Our starting design is an 89-residue minibinder against a YbjN domain-containing protein. Its second strand pairs with a target strand, while two helices cover a largely hydrophobic face. Every structure and binding change here is a computer's prediction, not an observation.

The target: MEQFRTYFMFRGEDDQQIFSVRTFYDRSHQIDDKPQLLESVDDWNRRTLWPKVYTHTHDDGTVRLIGEAQMLIGMGVSLEHFVSSTVSWVRAAIEFDKWLVEQLGLEQEINEADKPEDDE

The starting binder: EEEEEYVEVEFDENDPNASKVVVSRASDEDLLELLTVAAVIAWAINQGYFESEDGFEELFEVLAKQAGGDPEKIRELREFLERIRRRYR

Predicted structure:
């Protein structure tokens, strides 16, 4: 798994304070693959509650993905509720990357040793 | 042979909005645990849980429950939270 960065952000004030988790996936995609990537991202967003995923196109011609989840915390949230919600969000963020690899047929380190479809 | 990789957590004071977590390769279970704890720590700092003994004890108990009762993980969690608490004295 490549490295990715996760930010925990607090936005807004008082009763409207929002807690956000934003994950920057470091897997680099080429700009020419962006239409296919967008279709896969749309499929994910239609089928799942978290994270919402979107693209960011860099000046070097690569596209990376960003996943986000938010919670309104300004009216008060119990510690146990917060922990439970965060577990669900983080699990989904991990699953998105794995799902995307399978969805697009991307190779990781699997082909370093053997082919994944060795039909002997 | 493989290099063992870890989730590393850094609280970045240069980012006014968030703590930063840099994730290296780790098992899915370890990644889930570490990222969840990091998010809860960022929340707990924002909510003042480290400023009182009662708040700290509540935070530790809830996070220890998430660790599933593994004594080594619980000990590591306590040492980590104590280190963070010293920063907010």

The binder's Val21 and Val23 make backbone hydrogen bonds with the target's Thr6 and Phe4. Its first helix lies across the target's Phe4, Phe8, Phe10 and the helical stretch from Leu79 to Lys98; its second meets Leu79, Glu80 and Val83. Each trial mutates the best binder so far, the incumbent.

## Trial 1: Position 43

What changing tryptophan 43 to phenylalanine does to predicted binding is strengthen it greatly. In the first helix, tryptophan touches the target's Val77, Leu79 and Phe82. Phenylalanine keeps these and adds Ile73, suggesting that the smaller ring fits this hydrophobic pocket better. This becomes the incumbent.

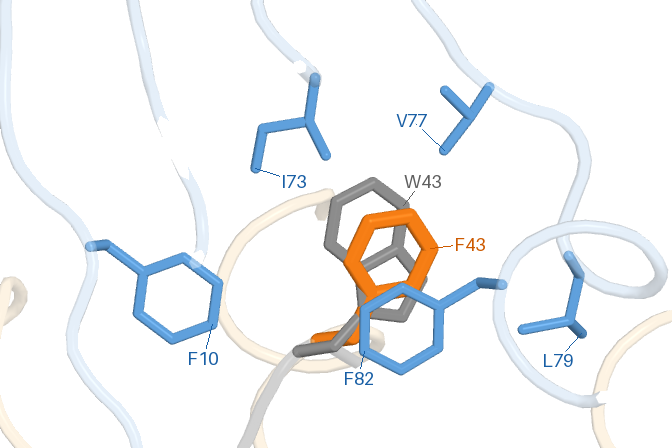
Tryptophan 43 (old, gray) to phenylalanine (new, orange), with target Phe10, Ile73, Val77, Leu79 and Phe82 (blue). Only one of the repeated predictions is pictured each time, with dashes for its possible hydrogen bonds; only those that persist from model to model count as bonds in the text.

## Trial 2: Position 20

Predicted binding, given lysine 20 to glutamate, stays about level. Both side chains lie against the target's Tyr7 from the pairing strand. Glutamate adds a hydrogen bond to it, with no clear benefit, so the incumbent stays.

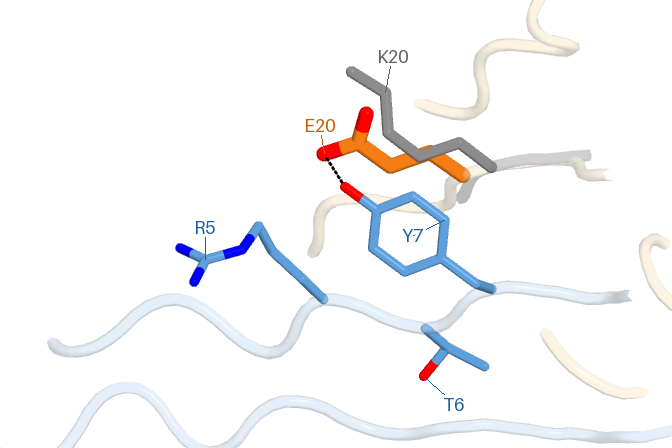
Lysine 20 to glutamate, with target Arg5, Thr6 and Tyr7.

## Trial 3: Position 59

The leucine 59 to phenylalanine variant shows reduced binding in the model. Either residue reaches the target's Leu79 from the second helix, but nearby packing rearranges: the binder's Phe43 trades target Ile73 for Phe10, and its Val62 leaves Val83. The ring may crowd its neighbors. We keep leucine.

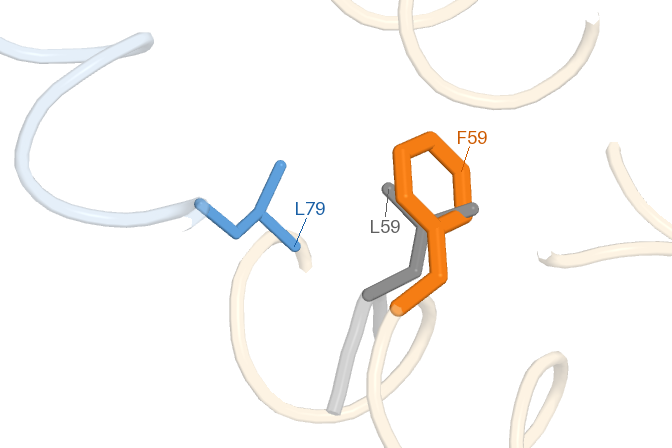
Leucine 59 to phenylalanine, with target Leu79.

## Trial 4: Positions 19, 20, 33 and 46

According to the prediction, serine 19 to valine, lysine 20 to glutamate, glutamate 33 to phenylalanine and asparagine 46 to leucine together make the binder better at holding the target. Glu20 now forms a salt bridge with the target's Arg5, besides hydrogen bonding to Tyr7. Val19, a good strand former, retains the backbone bond to target Phe8, and Leu46 offers target Phe10 a greasier partner. Position 33 has no steady contact either way. We cannot divide the credit, and all four carry forward.

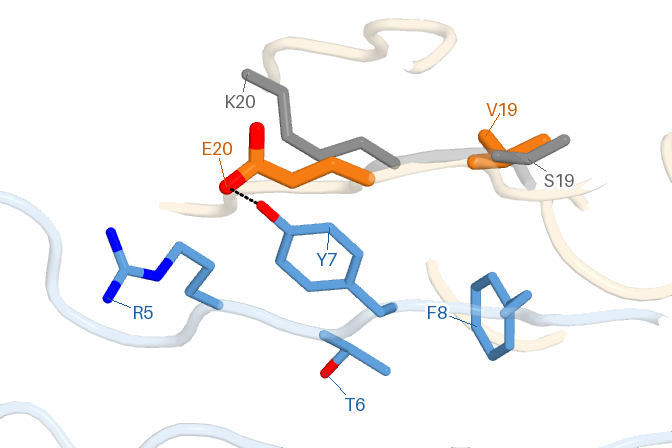
Lysine 20 to glutamate and serine 19 to valine, with target Arg5, Thr6, Tyr7 and Phe8.

## Trial 5: Position 20

Changing glutamate 20 to lysine should make binding weaker. Lysine still rests on the target's Tyr7, but the hydrogen bond and the salt bridge to Arg5 disappear. Given the earlier neutral swap, glutamate seems to pay when its surroundings let it reach Arg5. It stays.

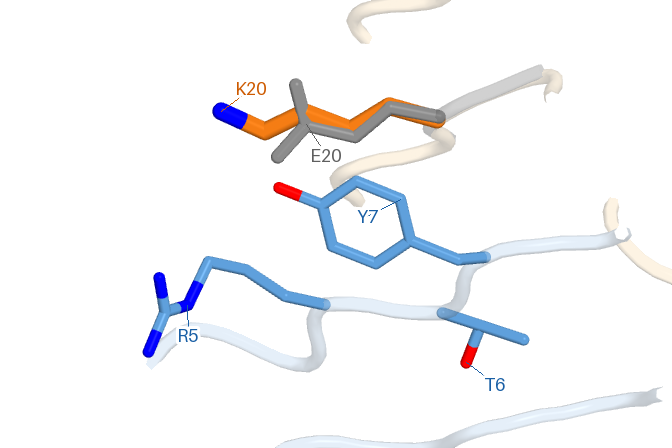
Glutamate 20 to lysine, with target Arg5, Thr6 and Tyr7.

## Trial 6: Positions 19, 31 and 59

What valine 19 to leucine, leucine 31 to phenylalanine and leucine 59 to valine do to computed binding is weaken it sharply. Leu19 adds packing on the target's Phe8, Phe31 adds Val90, and Val59 still meets Leu79. The binder's Leu35 does lose target Phe4, but the contacts hardly explain so large a drop. The incumbent holds.

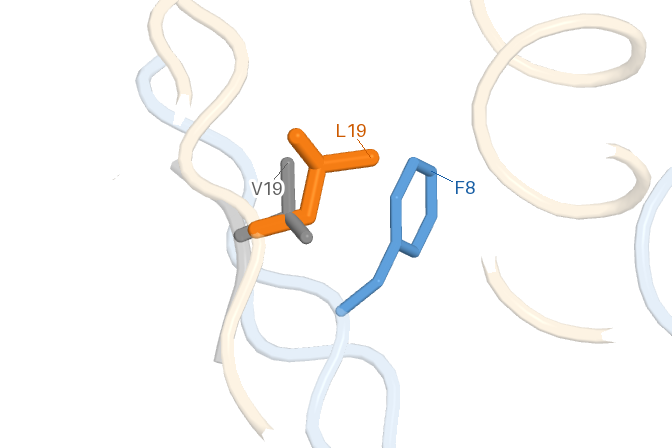
Valine 19 to leucine, with target Phe8.

## Trial 7: Position 40

Modelled binding, given valine 40 to phenylalanine, drops steeply. Valine sits in the first helix against the target's Phe82 and Val83. With phenylalanine, the binder cannot be placed reliably at all, probably because the ring has no room. We discard it.

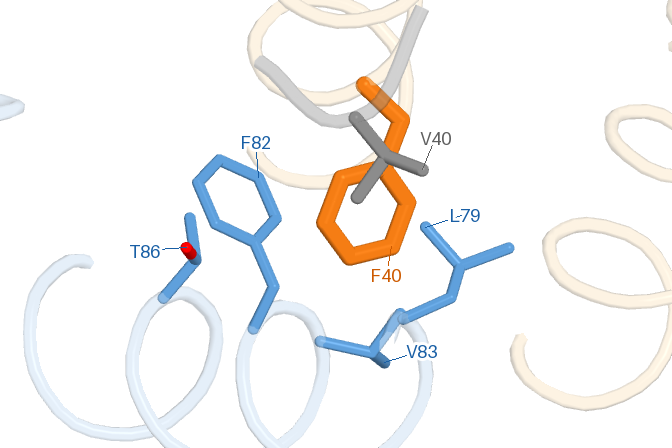
Valine 40 to phenylalanine, with target Leu79, Phe82, Val83 and Thr86.

## Trial 8: Position 40

The valine 40 to threonine variant shows improved predicted binding. Threonine, similar in size but more polar, keeps the target's Val83 and releases Phe82. Elsewhere, the binder's Arg25 gains a salt bridge with target Glu2. The local contacts don't explain the gain, though a compact residue appears to suit this spot. This is our new incumbent.

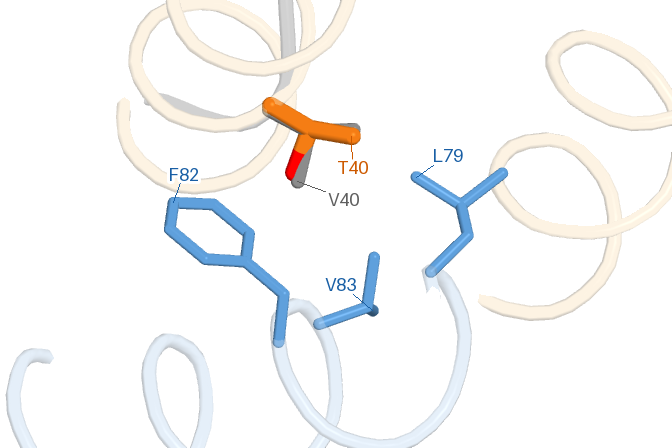
Valine 40 to threonine, with target Leu79, Phe82 and Val83.

## Trial 9: Positions 15, 46, 58 and 65

According to the prediction, aspartate 15 to asparagine, leucine 46 to alanine, glutamate 58 to arginine and lysine 65 to histidine make the binder much worse at holding the target. Positions 15 and 65 lose their salt bridges to the target's Arg11 and Glu80, and position 58 leaves Leu79. Ala46 still touches target Phe10, with less surface to offer. Any of these could contribute; none is kept.

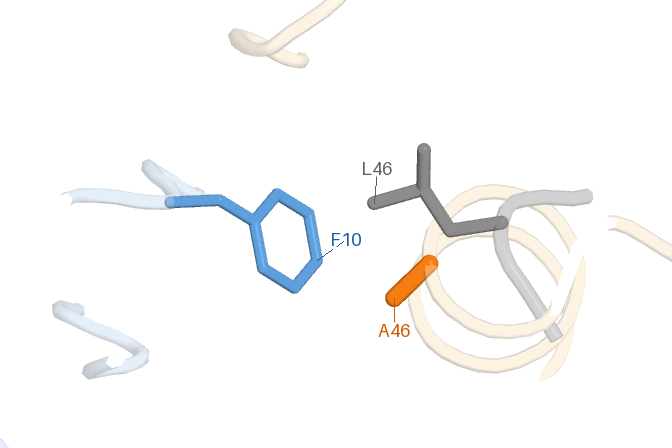
Leucine 46 to alanine, with target Phe10.

## Trial 10: Positions 12, 21 and 65

Adding aspartate 12 to lysine, valine 21 to leucine and lysine 65 to arginine should make binding far weaker. The old residues meet the target's Tyr7, its Thr6 and Phe8, and its Glu80, respectively; the variant has no dependable docked position. Leucine might disturb the strand pairing, but this trial cannot single it out. The incumbent remains.

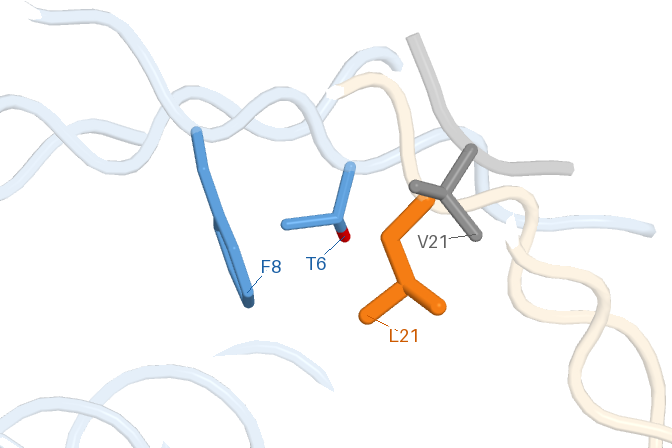
Valine 21 to leucine, with target Thr6 and Phe8.

## Trial 11: Positions 18, 23 and 32

What alanine 18 to isoleucine, valine 23 to alanine and leucine 32 to alanine do to predicted binding is strengthen it. Ile18 rests on the target's Met9, which alanine only grazed, and Ala23 preserves the backbone bond to Phe4. Ala32 largely gives up leucine's packing on target Val87, Val90 and Arg91. Meanwhile the binder's Ser24, Leu35 and Ala39 pick up target Glu2, Thr6 and Phe19, respectively. Perhaps trimming bulk lets the binder settle more snugly. All three join the incumbent.

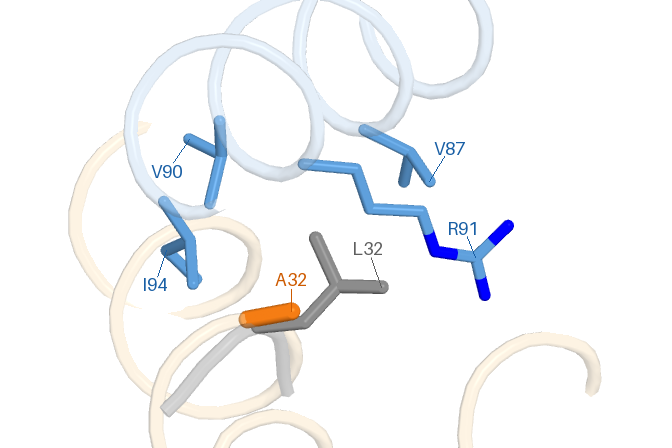
Leucine 32 to alanine, with target Val87, Val90, Arg91 and Ile94.

## Trial 12: Position 20

Expected binding, given glutamate 20 to serine, drops. Short, uncharged serine touches the target's Tyr7 but loses the hydrogen bond and the Arg5 salt bridge. Further along, the binder's Ala23 and Ser24 lose their bonds to the target backbone, so glutamate may help secure the strand. We retain it.

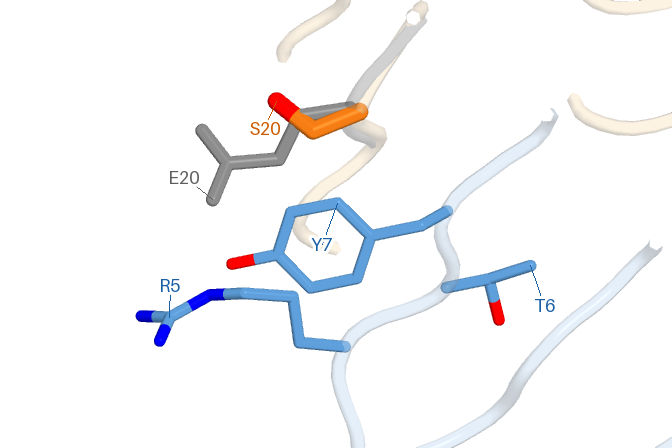
Glutamate 20 to serine, with target Arg5, Thr6 and Tyr7.

## Trial 13: Positions 20, 22 and 35

The variant with glutamate 20 to lysine, valine 22 to phenylalanine and leucine 35 to valine shows reduced binding in the model. Lys20 again forfeits the polar bonds to the target's Arg5 and Tyr7. Phe22 covers the same target Gln3 and Arg5 as valine, and the shorter Val35 misses Thr6. Lysine alone hurt earlier, so the other two are hard to judge. Nothing carries forward.

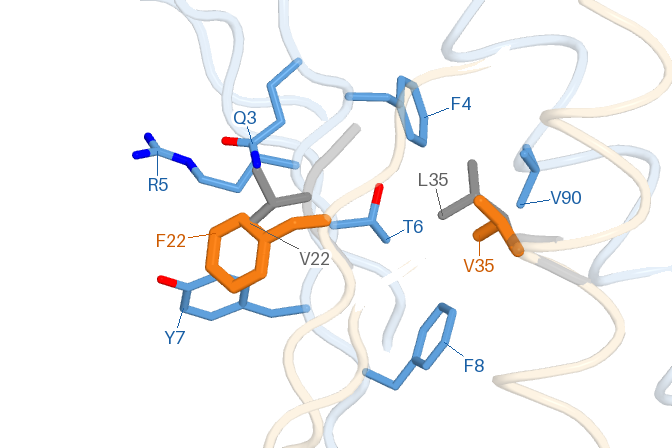
Leucine 35 to valine and valine 22 to phenylalanine, with target Gln3, Phe4, Arg5, Thr6, Phe8 and Val90.

## Trial 14: Positions 18, 23, 39 and 49

According to the prediction, isoleucine 18 to threonine, alanine 23 to serine, alanine 39 to proline and tyrosine 49 to leucine make the binder worse at holding the target. Thr18 only brushes the target's Met9. Pro39 loses target Phe82 and may strain the first helix. Ser23 and Leu49 keep their target partners, Phe4 and Leu79. The incumbent is unchanged.

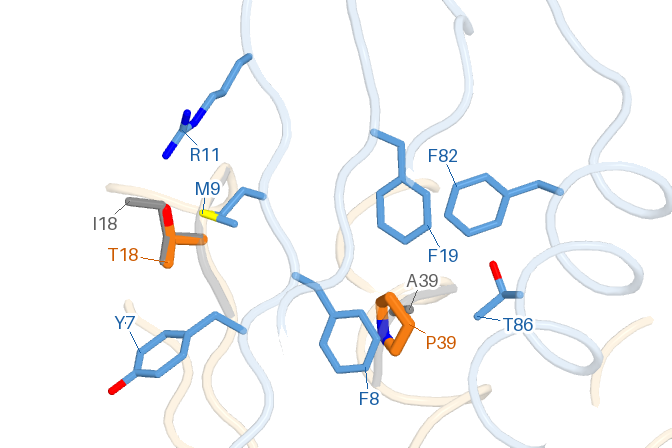
Alanine 39 to proline and isoleucine 18 to threonine, with target Phe8, Met9, Phe19 and Phe82.

## Trial 15: Positions 3, 18, 46 and 59

Adding glutamate 3 to aspartate, isoleucine 18 to leucine, leucine 46 to phenylalanine and leucine 59 to arginine should make binding much weaker. Position 3 stays out of steady contact. Leu18 trades the target's Met9 for Tyr7, Phe46 adds Gln17 and Ile73, and Arg59 bridges to Glu80. But the whole binder shifts, and its Asp28 loses target Ile94 and Lys98. The new contacts seem to come at the expense of overall fit, and we drop the set.

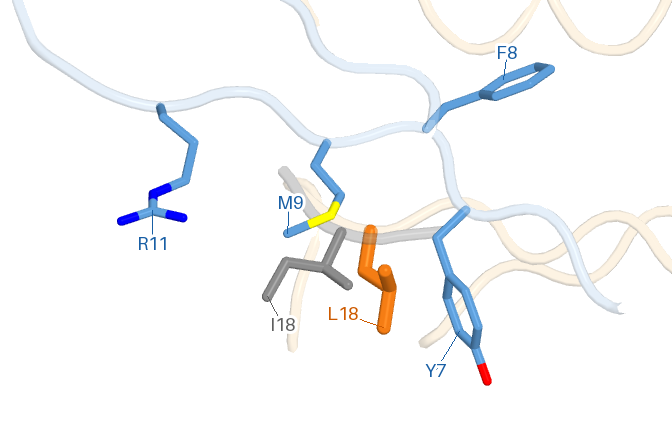
Isoleucine 18 to leucine, with target Tyr7, Phe8, Met9 and Arg11.

## Trial 16: Position 21

What valine 21 to serine does to computed binding is weaken it. Valine bonds to the backbone of the target's Thr6 and packs against Phe8; serine sustains neither. The binder moves, and its Asn17 and Val19 lose their backbone bonds too. Valine's branched, hydrophobic side chain probably anchors the pairing. It stays.

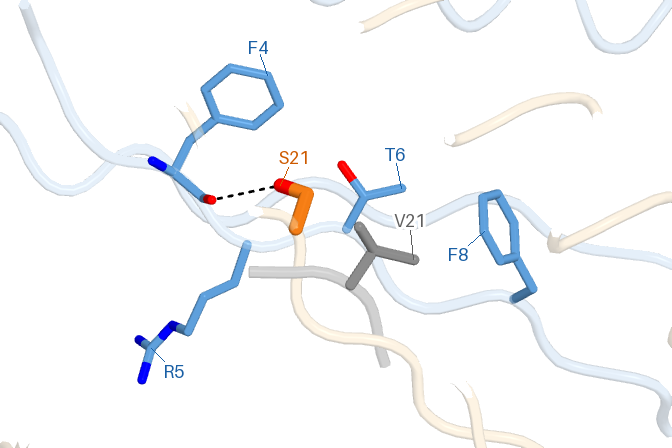
Valine 21 to serine, with target Phe4, Arg5, Thr6 and Phe8.

## Trial 17: Positions 18, 36, 43 and 58

Predicted binding, given isoleucine 18 to methionine, threonine 36 to serine, phenylalanine 43 to tyrosine and glutamate 58 to aspartate, falls sharply. Met18 adds the target's Tyr7, Ser36 keeps Val87, and the shorter Asp58 scarcely reaches Leu79. Tyr43 swaps packing on target Val77 for a hydrogen bond to its backbone, and the binder's Glu20 loses its salt bridge. A hydroxyl may suit the hydrophobic pocket poorly, though that isn't tested alone. The incumbent stands.

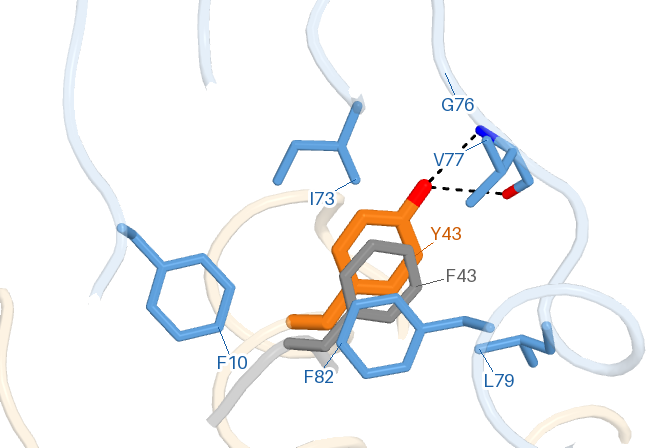
Phenylalanine 43 to tyrosine, with target Phe10, Ile73, Val77, Leu79 and Phe82.

## What this target wants

The best design comes from trial 11 and carries the mutations from trials 1, 4, 8 and 11. It is predicted to bind far better than the start, with a confidently modelled interface.

Its sequence: EEEEEYVEVEFDENDPNIVEVVASRASDEDLAFLLTVAATIAFAILQGYFESEDGFEELFEVLAKQAGGDPEKIRELREFLERIRRRYR

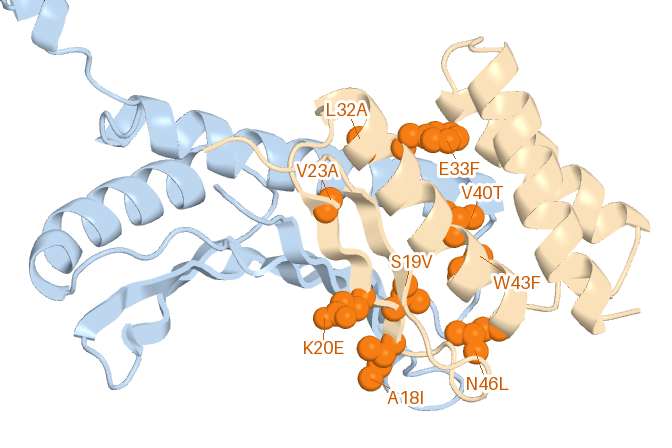
The final complex, target pale blue and binder pale orange, with side chains that differ from the start as orange spheres.

The predictions favor a binder strand paired along the target's Phe4 to Phe10, with hydrophobic, branched Val21 against Phe8 and acidic Glu20 reaching Arg5 and Tyr7. In the helices, they favor phenylalanine at 43 for the pocket around target Ile73 and Phe82, compact threonine at 40, and leucine at 59 against target Leu79.

The binder's Leu31, Leu35 and Ala39 supply further hydrophobic packing, while its Asp28 and Lys65 pair with target Lys98 and Glu80. Ile18, Val19, Ala23, Ala32 and Leu46 in the binder have support only as parts of groups.

The predictions argue against phenylalanine at 40 or 59, tryptophan at 43, serine at 21, and losing Glu20 once it bridges to the target. Throughout, they favor side chains that fit and preserve the strand pairing over those that merely touch more.